The target is a winged helix-turn-helix domain-containing protein from unclassified Candidatus Omnitrophota, possibly just one domain of it: MITEIGIVAGEIWQFLDGKKTVTTDELTKELKRPRELVMMSLGWLAREGHITLWISGSDYSAVLNRK

The starting antibody Fv: VH: EVQLQQSGPELVKPGASVKMSCKASGYDISKYAHHWNKQSHGKSLEWIGYIFPGLGTTGYNHKFKGKATLTVDKSSSTAYMDVRTLTSEDSAVYYCGRAYVTSIDYWGQGTTLTVSS VL: DVLMTQTPLSLPVSLGDQASISCRSSQTLEDSNGNANLEWYLQKPGQSPKLLIYKVSDRASGVPDRFSGSGSGTDFTLKISRVEAEDLGVYYCFQVWYTPFTFGGGTKLEIK

Co-folded model of the target and the binder:
């Protein structure tokens, strides 16, 4: 599970690069990854300070933090 | 243009270690996952593991855990794989590859490793 | 580990024929929402593998439209509508759903 979280975190990071806000529904569809795994990977990215993650309407939204 | 240039062929004795290189050009190595794959003569490929330098993450196929170690030197834009305690079963061609989103879109030319007494 | 079984092992064709290659997984590569992920690679003699198809059916950049991927669950197919000489080589399916990621055993496309 740890390896899958790391891989999907990298895929999310790449997908967000150069974009503004992206929803978790968009990420799941574009990455073709289970939603649960996407959410775990978003949690890791947010906790590490790589993204900002929030509730937006009926879904979650993410944006890459500036470094 | 994106290129991955791998180090040349290696002939080594059992019990030794080898460190192969994969020089990336045409992109920022820290922004991509890099996967390594092994292909024994006349056989299919085996996934060894990945490294994502920008996030500091790695992951290994359990068959290669403790056998292979993946690193990246960002300053030289070079990925490395160290394979230790070599046996004849380690004789293979080893490929590095860059993954964009979900797939390996660029592959190095391969490094042939021969382990022989 | 997910076992990937390709059939046939060898596929002799005449140029211009349709070719069809099957890949079956020991576990589903699809979630309850219909998301599925499987890749196809071509390795020509003496060359590195080259990505053809990702996400089951999406063609990689520069891949001709005579290549098409399909499938779901445990059963996946690569079709080549009109085989050309440049299509010859070994085709591998590759599952990226569960670690360790695993390749099929390969299908050699060759001239009869």
């Amino acid at each position: 599970m740890i390896t899958e979280i790391g891989i999907v975190a990298g895929e999310i990071w790449q997908f967000l690069d150069g974009k503004k806000t992206v929803t978790t529904d968009e990420l799941t569809k574009e990455l073709k990854r289970p939603r649960e795994l996407v959410m775990m990977s978003l949690g890791w990215l947010a906790r590490e300070g790589h993204i900002t993650l929030w509730i937006s309407g009926s879904d979650y939204s993410a944006v890459l933090n500036r470094k | 243009e994106v290129q991955l240039q791998q180090s040349g062929p290696e002939l080594v004795k059992p019990g030794a270690s080898v460190k192969m290189s994969c020089k990336a050009s045409g992109y920022d190595i820290s922004k991509y996952a890099h996967h390594w794959n092994k292909q024994s003569h006349g056989k299919s490929l085996e996934w060894i593991g990945y490294i994502f330098p920008g996030l500091g993450t790695t992951g290994y196929n359990h068959k290669f855990k403790g056998k292979a170690t993946l690193t990246v030197d960002k300053s030289s834009s070079t990925a490395y794989m160290d394979v230790r305690t070599l046996t004849s079963e380690d004789s293979a061609v080893y490929y590095c590859g860059r993954a964009y989103v979900t797939s390996i879109d660029y592959w190095g030319q391969g490094t042939t490793l021969t382990v022989s007494s | 580990d997910v076992l990937m079984t390709q059939t046939p092992l060898s596929l002799p064709v005449s140029l211009g024929d349709q070719a069809s290659i099957s890949c079956r997984s020991s576990q589903t590569l699809e979630d309850s929402n219909g998301n599925a992920n499987l890749e196809w690679y071509l390795q020509k003699p003496g060359q590195s593998p080259k990505l053809l198809i990702y996400k089951v059916s999406d063609r990689a950049s520069g891949v001709p439209d005579r290549f098409s991927g399909s499938g779901s669950g445990t059963d996946f197919t690569l079709k080549i509508s009109r085989v050309e000489a440049e299509d010859l080589g070994v085709y591998y399916c590759f599952q990226v759903w569960y670690t360790p990621f695993t390749f099929g055993g390969g299908t050699k496309l060759e001239i009869k």

Numbering is sequential along each chain. Residues marked heavy or light are the antibody's, and the rest are the target's. Every structure and binding outcome here comes from computation, with nothing measured at the bench.

The site is mostly helical. Heavy CDR-H2 lies against Ile7, Ala9, Gly10, Trp13 and Gln14 and reaches Trp44, Leu45 and His50, while CDR-H1 and CDR-H3 hydrogen-bond to Gln14. The light chain covers Thr3, Glu4 and Ile7, plus the stretch from Glu30 to Pro34, where a helix runs into a basic loop.

## Mutant 1: light N35E

Light N35E is predicted to be harmless, with no real gain. In CDR-L1, light Asn35 rests against Lys32, and glutamate keeps that contact while adding a salt bridge. The charge pair may only repay the cost of shedding water. The starting design remains the current lead.

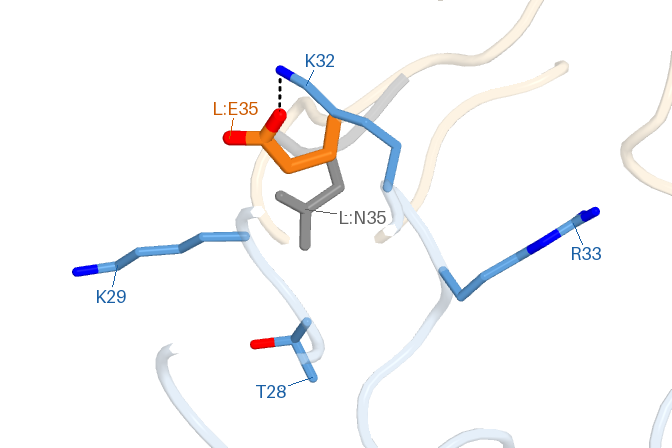
Light N35E is shown near target Lys32 and Arg33, with the old side chain gray, the new one orange and target residues blue. Here and below, any dashes link polar atoms that lie close in one sampled model; the text goes by what most predictions agree on, which may be fewer bonds.

## Mutant 2: heavy L55R

Heavy L55R underperforms in silico. Heavy Leu55, in CDR-H2, nestles among Ala9, Trp13, Trp44, Leu45 and His50. Arginine forms a salt bridge with Glu48 and a hydrogen bond to His50, but of that patch it touches only His50. The polar gains apparently cannot replace the nonpolar packing.

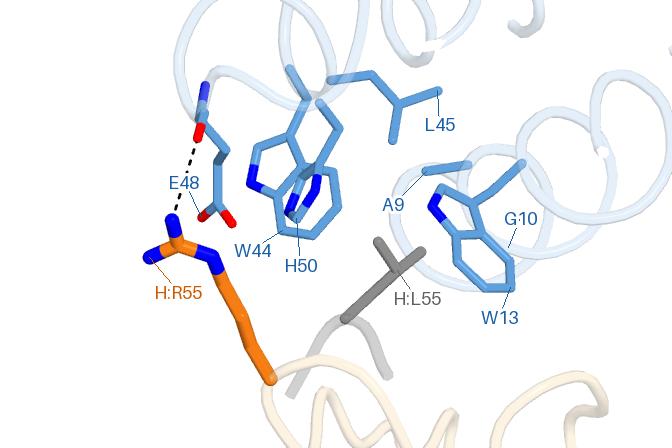
Heavy L55R is shown with target Trp13, Trp44, Leu45, Glu48 and His50.

## Mutant 3: heavy G59Q

Predicted binding is about unchanged by heavy G59Q, which is not kept. Heavy Gly59 in CDR-H2 only grazes Thr3, and glutamine finds no consistent partner. Shifts elsewhere may cancel out: heavy Val101 gains Ile7 and Gly10, for example, while heavy Leu55 loses Ala9 and Leu45.

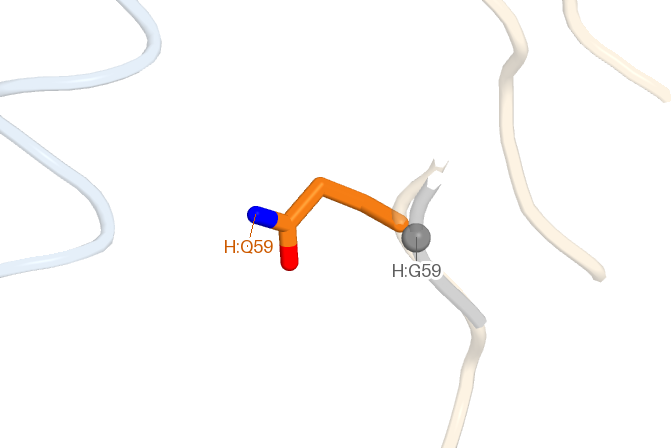
Heavy G59Q is shown with the old binder laid onto the new pose and no target residue near enough to draw.

## Mutant 4: heavy K31N, light N35F

Heavy K31N with light N35F is predicted to be neutral, and neither is kept. In CDR-H1, heavy Asn31 retains the Trp13 contact and backbone hydrogen bond to Gln14 but loses lysine's salt bridge with Asp17. Light Phe35 adds Thr28 and Lys29 to its Lys32 contact. The effects could offset each other, or both could be small.

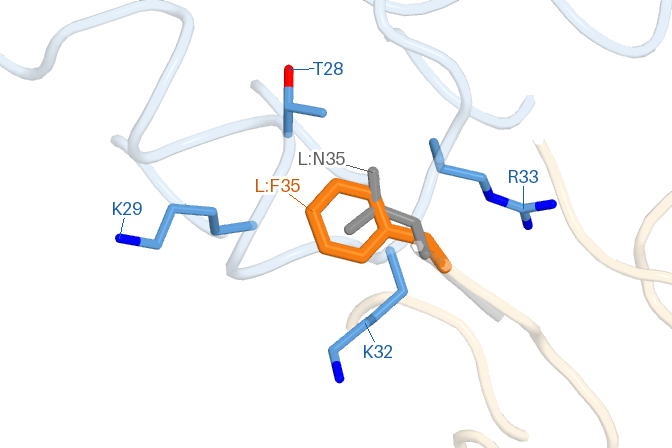
Light N35F is shown beside target Thr28, Lys29 and Lys32.

## Mutant 5: light N35Q

Light N35Q is predicted to bind far worse. Light Asn35 leans on Lys32, but the mutant cannot be placed reliably on the target, so contacts offer no explanation. Size is an unlikely cause, since the similarly sized glutamate is tolerated.

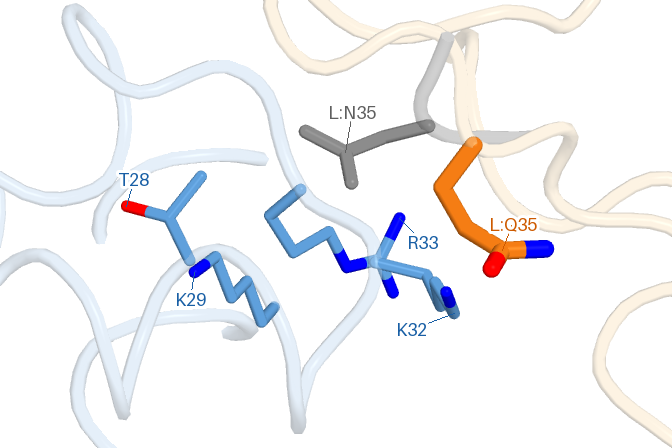
Light N35Q is laid onto the earlier design's pose, near target Thr28, Lys29, Lys32 and Arg33.

## Mutant 6: heavy G54I

Heavy G54I is predicted to boost binding. Heavy Gly54 in CDR-H2 merely brushes His50, whereas isoleucine lies against Trp13. Having a side chain here probably helps by covering more of that large ring. This mutant becomes the current lead.

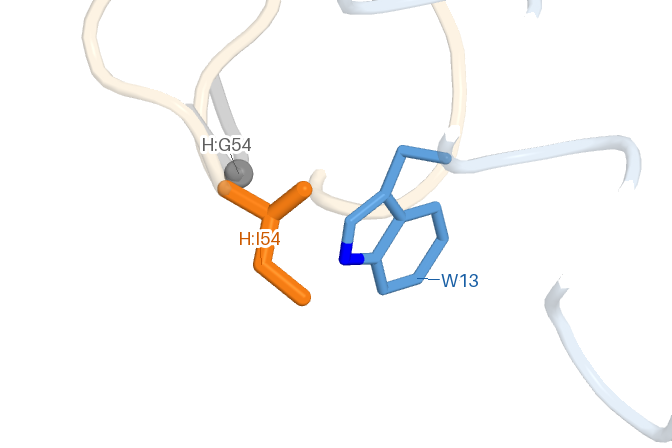
Heavy G54I is shown next to target Trp13.

## Mutant 7: heavy L55R

On the new lead, heavy L55R is predicted to be very harmful. Arginine again pairs with Glu48, but now gives up leucine's whole patch, His50 included. Heavy Lys31 also loses its packing with Trp13, and heavy Phe52 with Gln14. A salt bridge again looks like a poor trade for hydrophobic burial.

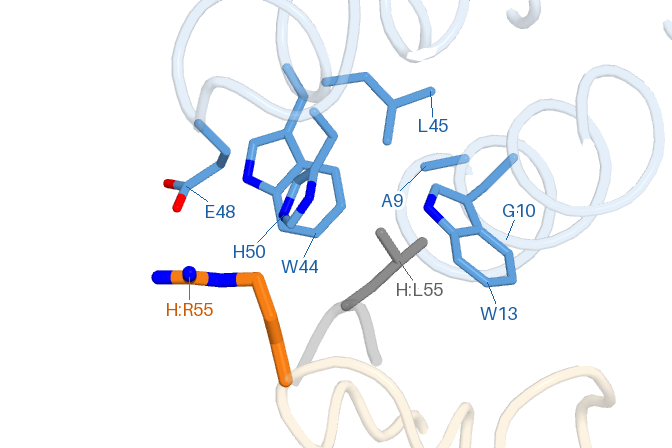
Heavy L55R is shown among target Ala9, Trp13, Trp44, Glu48 and His50.

## Mutant 8: heavy I54N

Heavy I54N performs about as well as the current lead in silico. Asparagine contacts Trp13 as isoleucine does, suggesting that reaching the ring matters more than being hydrophobic. Isoleucine stays.

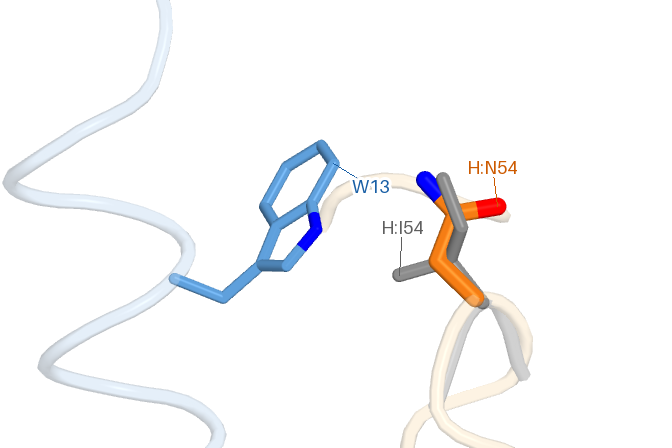
Heavy I54N is shown beside target Trp13.

## Mutant 9: heavy L55Y, heavy T102V

Together, heavy L55Y and heavy T102V are predicted to diminish binding. Tyrosine touches the same residues as leucine. In CDR-H3, heavy Val102 settles against Leu31, where threonine only skims Ile7, Glu11 and Arg33, and light Lys55 loses Leu31. The contacts don't clearly explain the drop, and neither mutation is isolated.

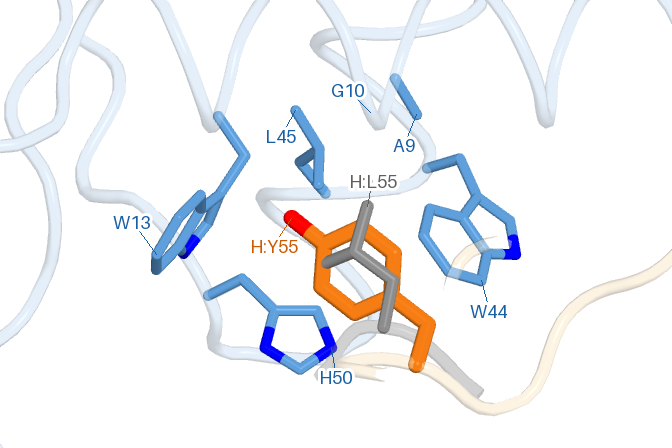
Heavy L55Y is shown with target Trp13, Trp44, Leu45 and His50.

## Mutant 10: heavy I54M, light V96Q

Combining heavy I54M and light V96Q is predicted to be harmless but no better, so the lead stands. Methionine preserves the Trp13 contact. In CDR-L3, light Gln96 hydrogen-bonds to Arg33 through its backbone, as valine does, which may explain why the swap is tolerated.

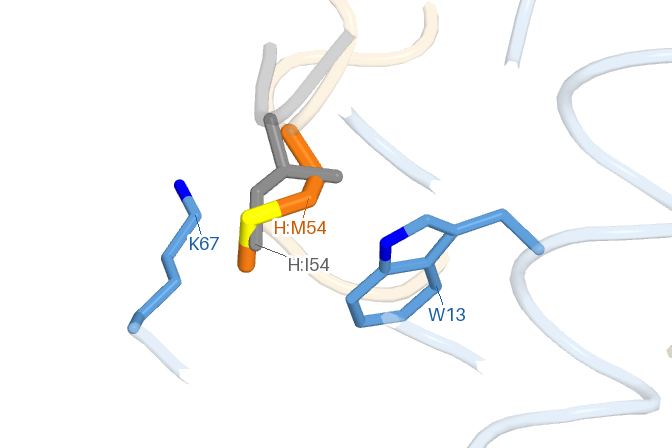
Heavy I54M is shown with target Trp13 and Lys67.

## Mutant 11: heavy L55F, light T99N

Heavy L55F plus light T99N underperforms in silico. Phenylalanine keeps leucine's partners and adds Gly10, though heavy Phe52 loses Trp13. In CDR-L3, light Thr99 contacts Thr3 and holds Glu4 through backbone and side-chain hydrogen bonds, while asparagine scarcely reaches Thr3. Losing Glu4 is a plausible cause, but the bulkier ring could contribute.

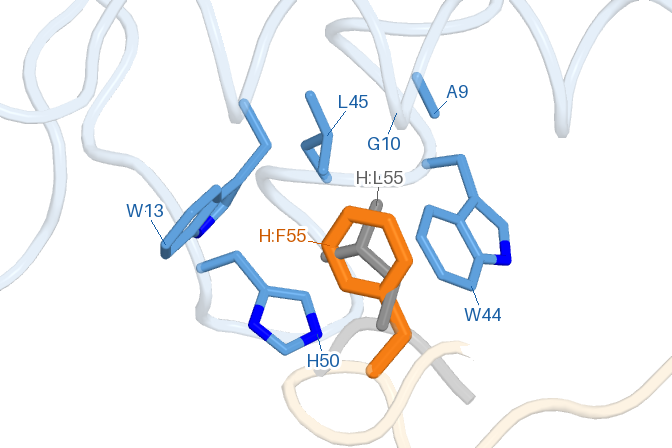
Heavy L55F is shown among target Gly10, Trp13, Trp44 and His50.

## Mutant 12: heavy A99K

Heavy A99K is predicted to be helpful. In the current lead, heavy Ala99 of CDR-H3 makes only glancing contact with Gln14. Lysine extends along Glu11 and forms a salt bridge, which seems to outweigh the nearby positive charge of Arg33. Heavy Thr102 also gains Leu31, while heavy Val101 lets go of Glu11. The mutation joins heavy G54I in the lead.

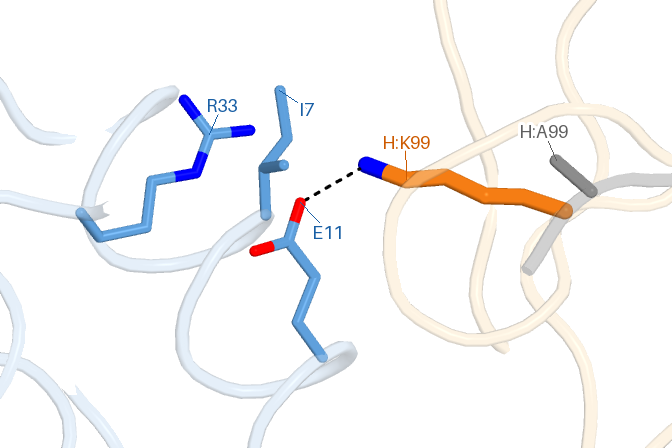
Heavy A99K is shown with target Ile7, Glu11 and Arg33.

## Mutant 13: light N37L, light V96T

Light N37L with light V96T outperforms the current lead in silico, and both carry forward. Light Asn37 in CDR-L1 hardly engages the target, whereas leucine packs against Lys32 and Arg33, presumably along their nonpolar stems. Light Trp97 gives up those same contacts, and light Thr96 keeps the backbone bond to Arg33. Leucine makes the more visible change, but the credit belongs to the pair.

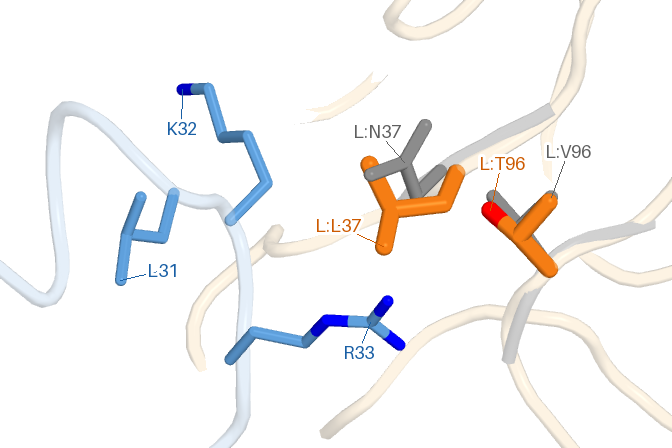
Light N37L and light V96T are shown with target Leu31, Lys32 and Arg33.

## Mutant 14: heavy L55N, light T96E

Heavy L55N and light T96E together are predicted to diminish binding sharply. Asparagine abandons leucine's hydrophobic patch, keeping just a faint touch on His50. Light Glu96 retains the backbone bond to Arg33, but light Thr99 loses its own to Glu4. The vacated patch is the likeliest cause, though the pairing leaves that uncertain.

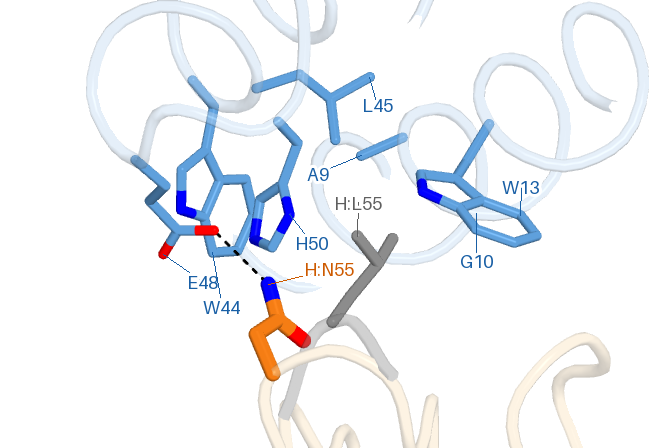
Heavy L55N is shown with target Ala9, Trp13, Trp44, Leu45 and His50.

## Mutant 15: light T99K

With light T99K, the antibody is predicted to bind worse. Lysine still meets Thr3 but loses threonine's packing and hydrogen bonds with Glu4, and no salt bridge replaces them. Threonine's short, hydroxyl-bearing side chain seems to suit Glu4 better than a long one of opposite charge.

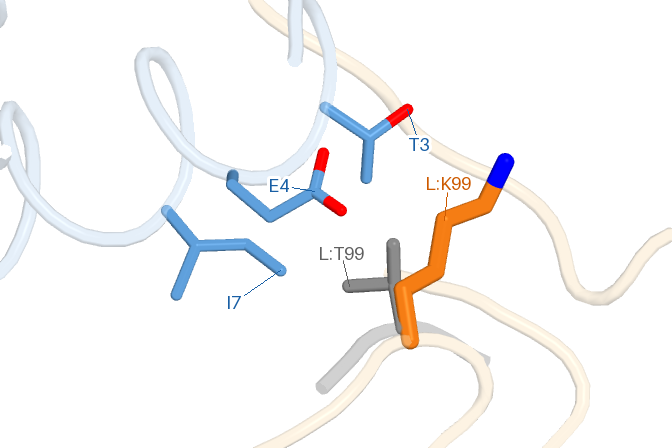
Light T99K is shown near target Thr3, Glu4 and Ile7.

## Mutant 16: heavy Y32V

Heavy Y32V makes little difference in silico and is not kept. Both tyrosine and valine at this CDR-H1 position sit at the fringe of Gln14, so there is probably little to lose or gain.

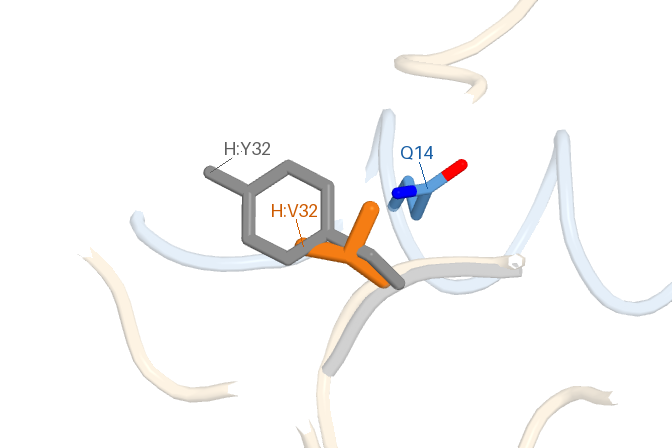
Heavy Y32V is shown near target Gln14.

## Mutant 17: heavy Y50R

Heavy Y50R is predicted to be harmful. Heavy Tyr50 in CDR-H2 rests on Ile7 and hydrogen-bonds to its backbone. Arginine keeps the packing but bonds to the Gly6 backbone instead, and light Thr99 loses its backbone bond to Glu4. That loss, or placing a charge against nonpolar Ile7, may be the cost.

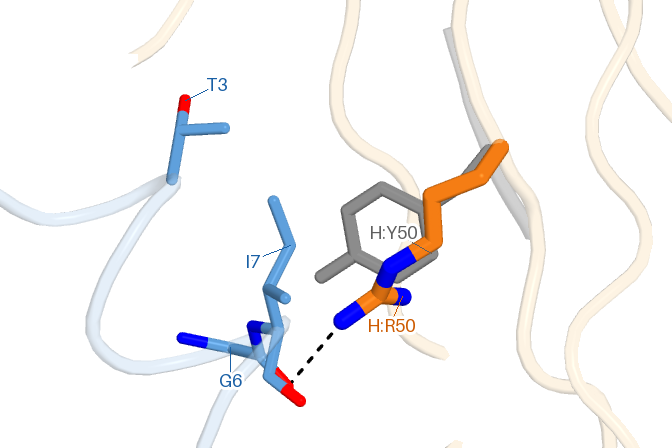
Heavy Y50R is shown with target Thr3, Gly6 and Ile7.

## Mutant 18: heavy F52W, light D31Y

Heavy F52W with light D31Y underperforms badly in silico. Heavy Phe52 in CDR-H2 spans Gly10, Trp13 and Gln14, and tryptophan loses Trp13. In CDR-L1, light Tyr31 firms up aspartate's marginal contact with Pro34 and hydrogen-bonds to Glu36. Tryptophan may fit the helix poorly, but either mutation could be responsible.

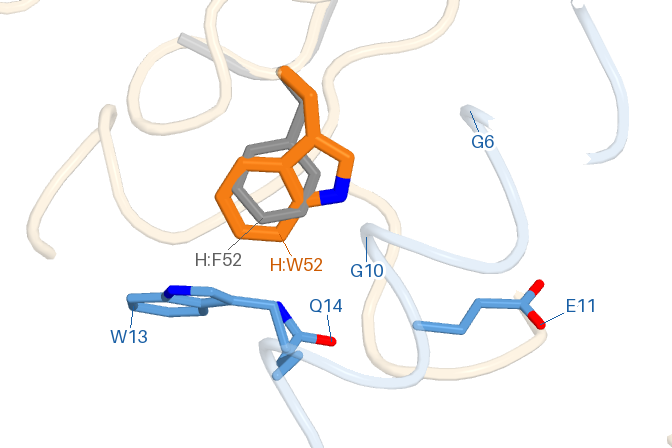
Heavy F52W is shown with target Gly10, Trp13 and Gln14.

## The final design

The best design is mutant 13, carrying heavy G54I, heavy A99K, light N37L and light V96T. It is predicted to bind far better than the start, with a confidently modelled interface: VH: EVQLQQSGPELVKPGASVKMSCKASGYDISKYAHHWNKQSHGKSLEWIGYIFPILGTTGYNHKFKGKATLTVDKSSSTAYMDVRTLTSEDSAVYYCGRKYVTSIDYWGQGTTLTVSS VL: DVLMTQTPLSLPVSLGDQASISCRSSQTLEDSNGNALLEWYLQKPGQSPKLLIYKVSDRASGVPDRFSGSGSGTDFTLKISRVEAEDLGVYYCFQTWYTPFTFGGGTKLEIK

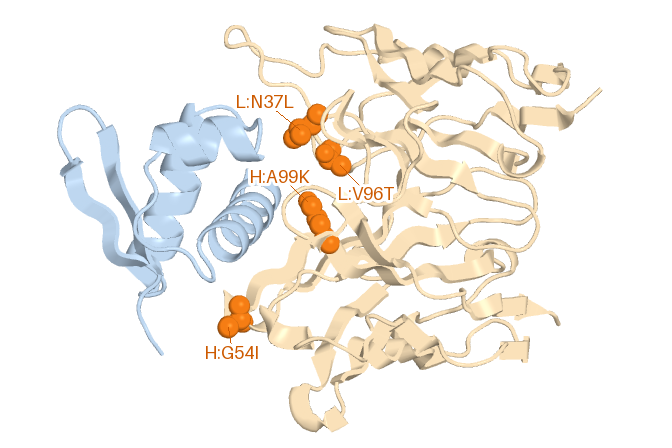
The final complex is shown with the target pale blue, the binder pale orange and side chains that differ from the start as orange spheres.

The predictions favor a nonpolar core around Trp13, Trp44 and Leu45, filled by heavy Leu55 and flanked by heavy Phe52. Heavy position 54 benefits from a side chain that reaches Trp13, whether isoleucine, asparagine or methionine. Along the same helix, they favor heavy Tyr50 on Ile7, light Thr99 bonded to Glu4 and heavy Lys99 paired with Glu11. At the Lys32 and Arg33 loop, the preferred combination is light Leu37 for packing with light Thr96 and its backbone bond.

They argue against arginine at heavy 55 or heavy 50, lysine at light 99 and glutamine at light 35. Asparagine or aromatics at heavy 55, asparagine at light 99 and tryptophan at heavy 52 also look risky, though each is seen only alongside another mutation. The predicted gains come from mutants that turn a marginal contact into a firm one while leaving the core intact.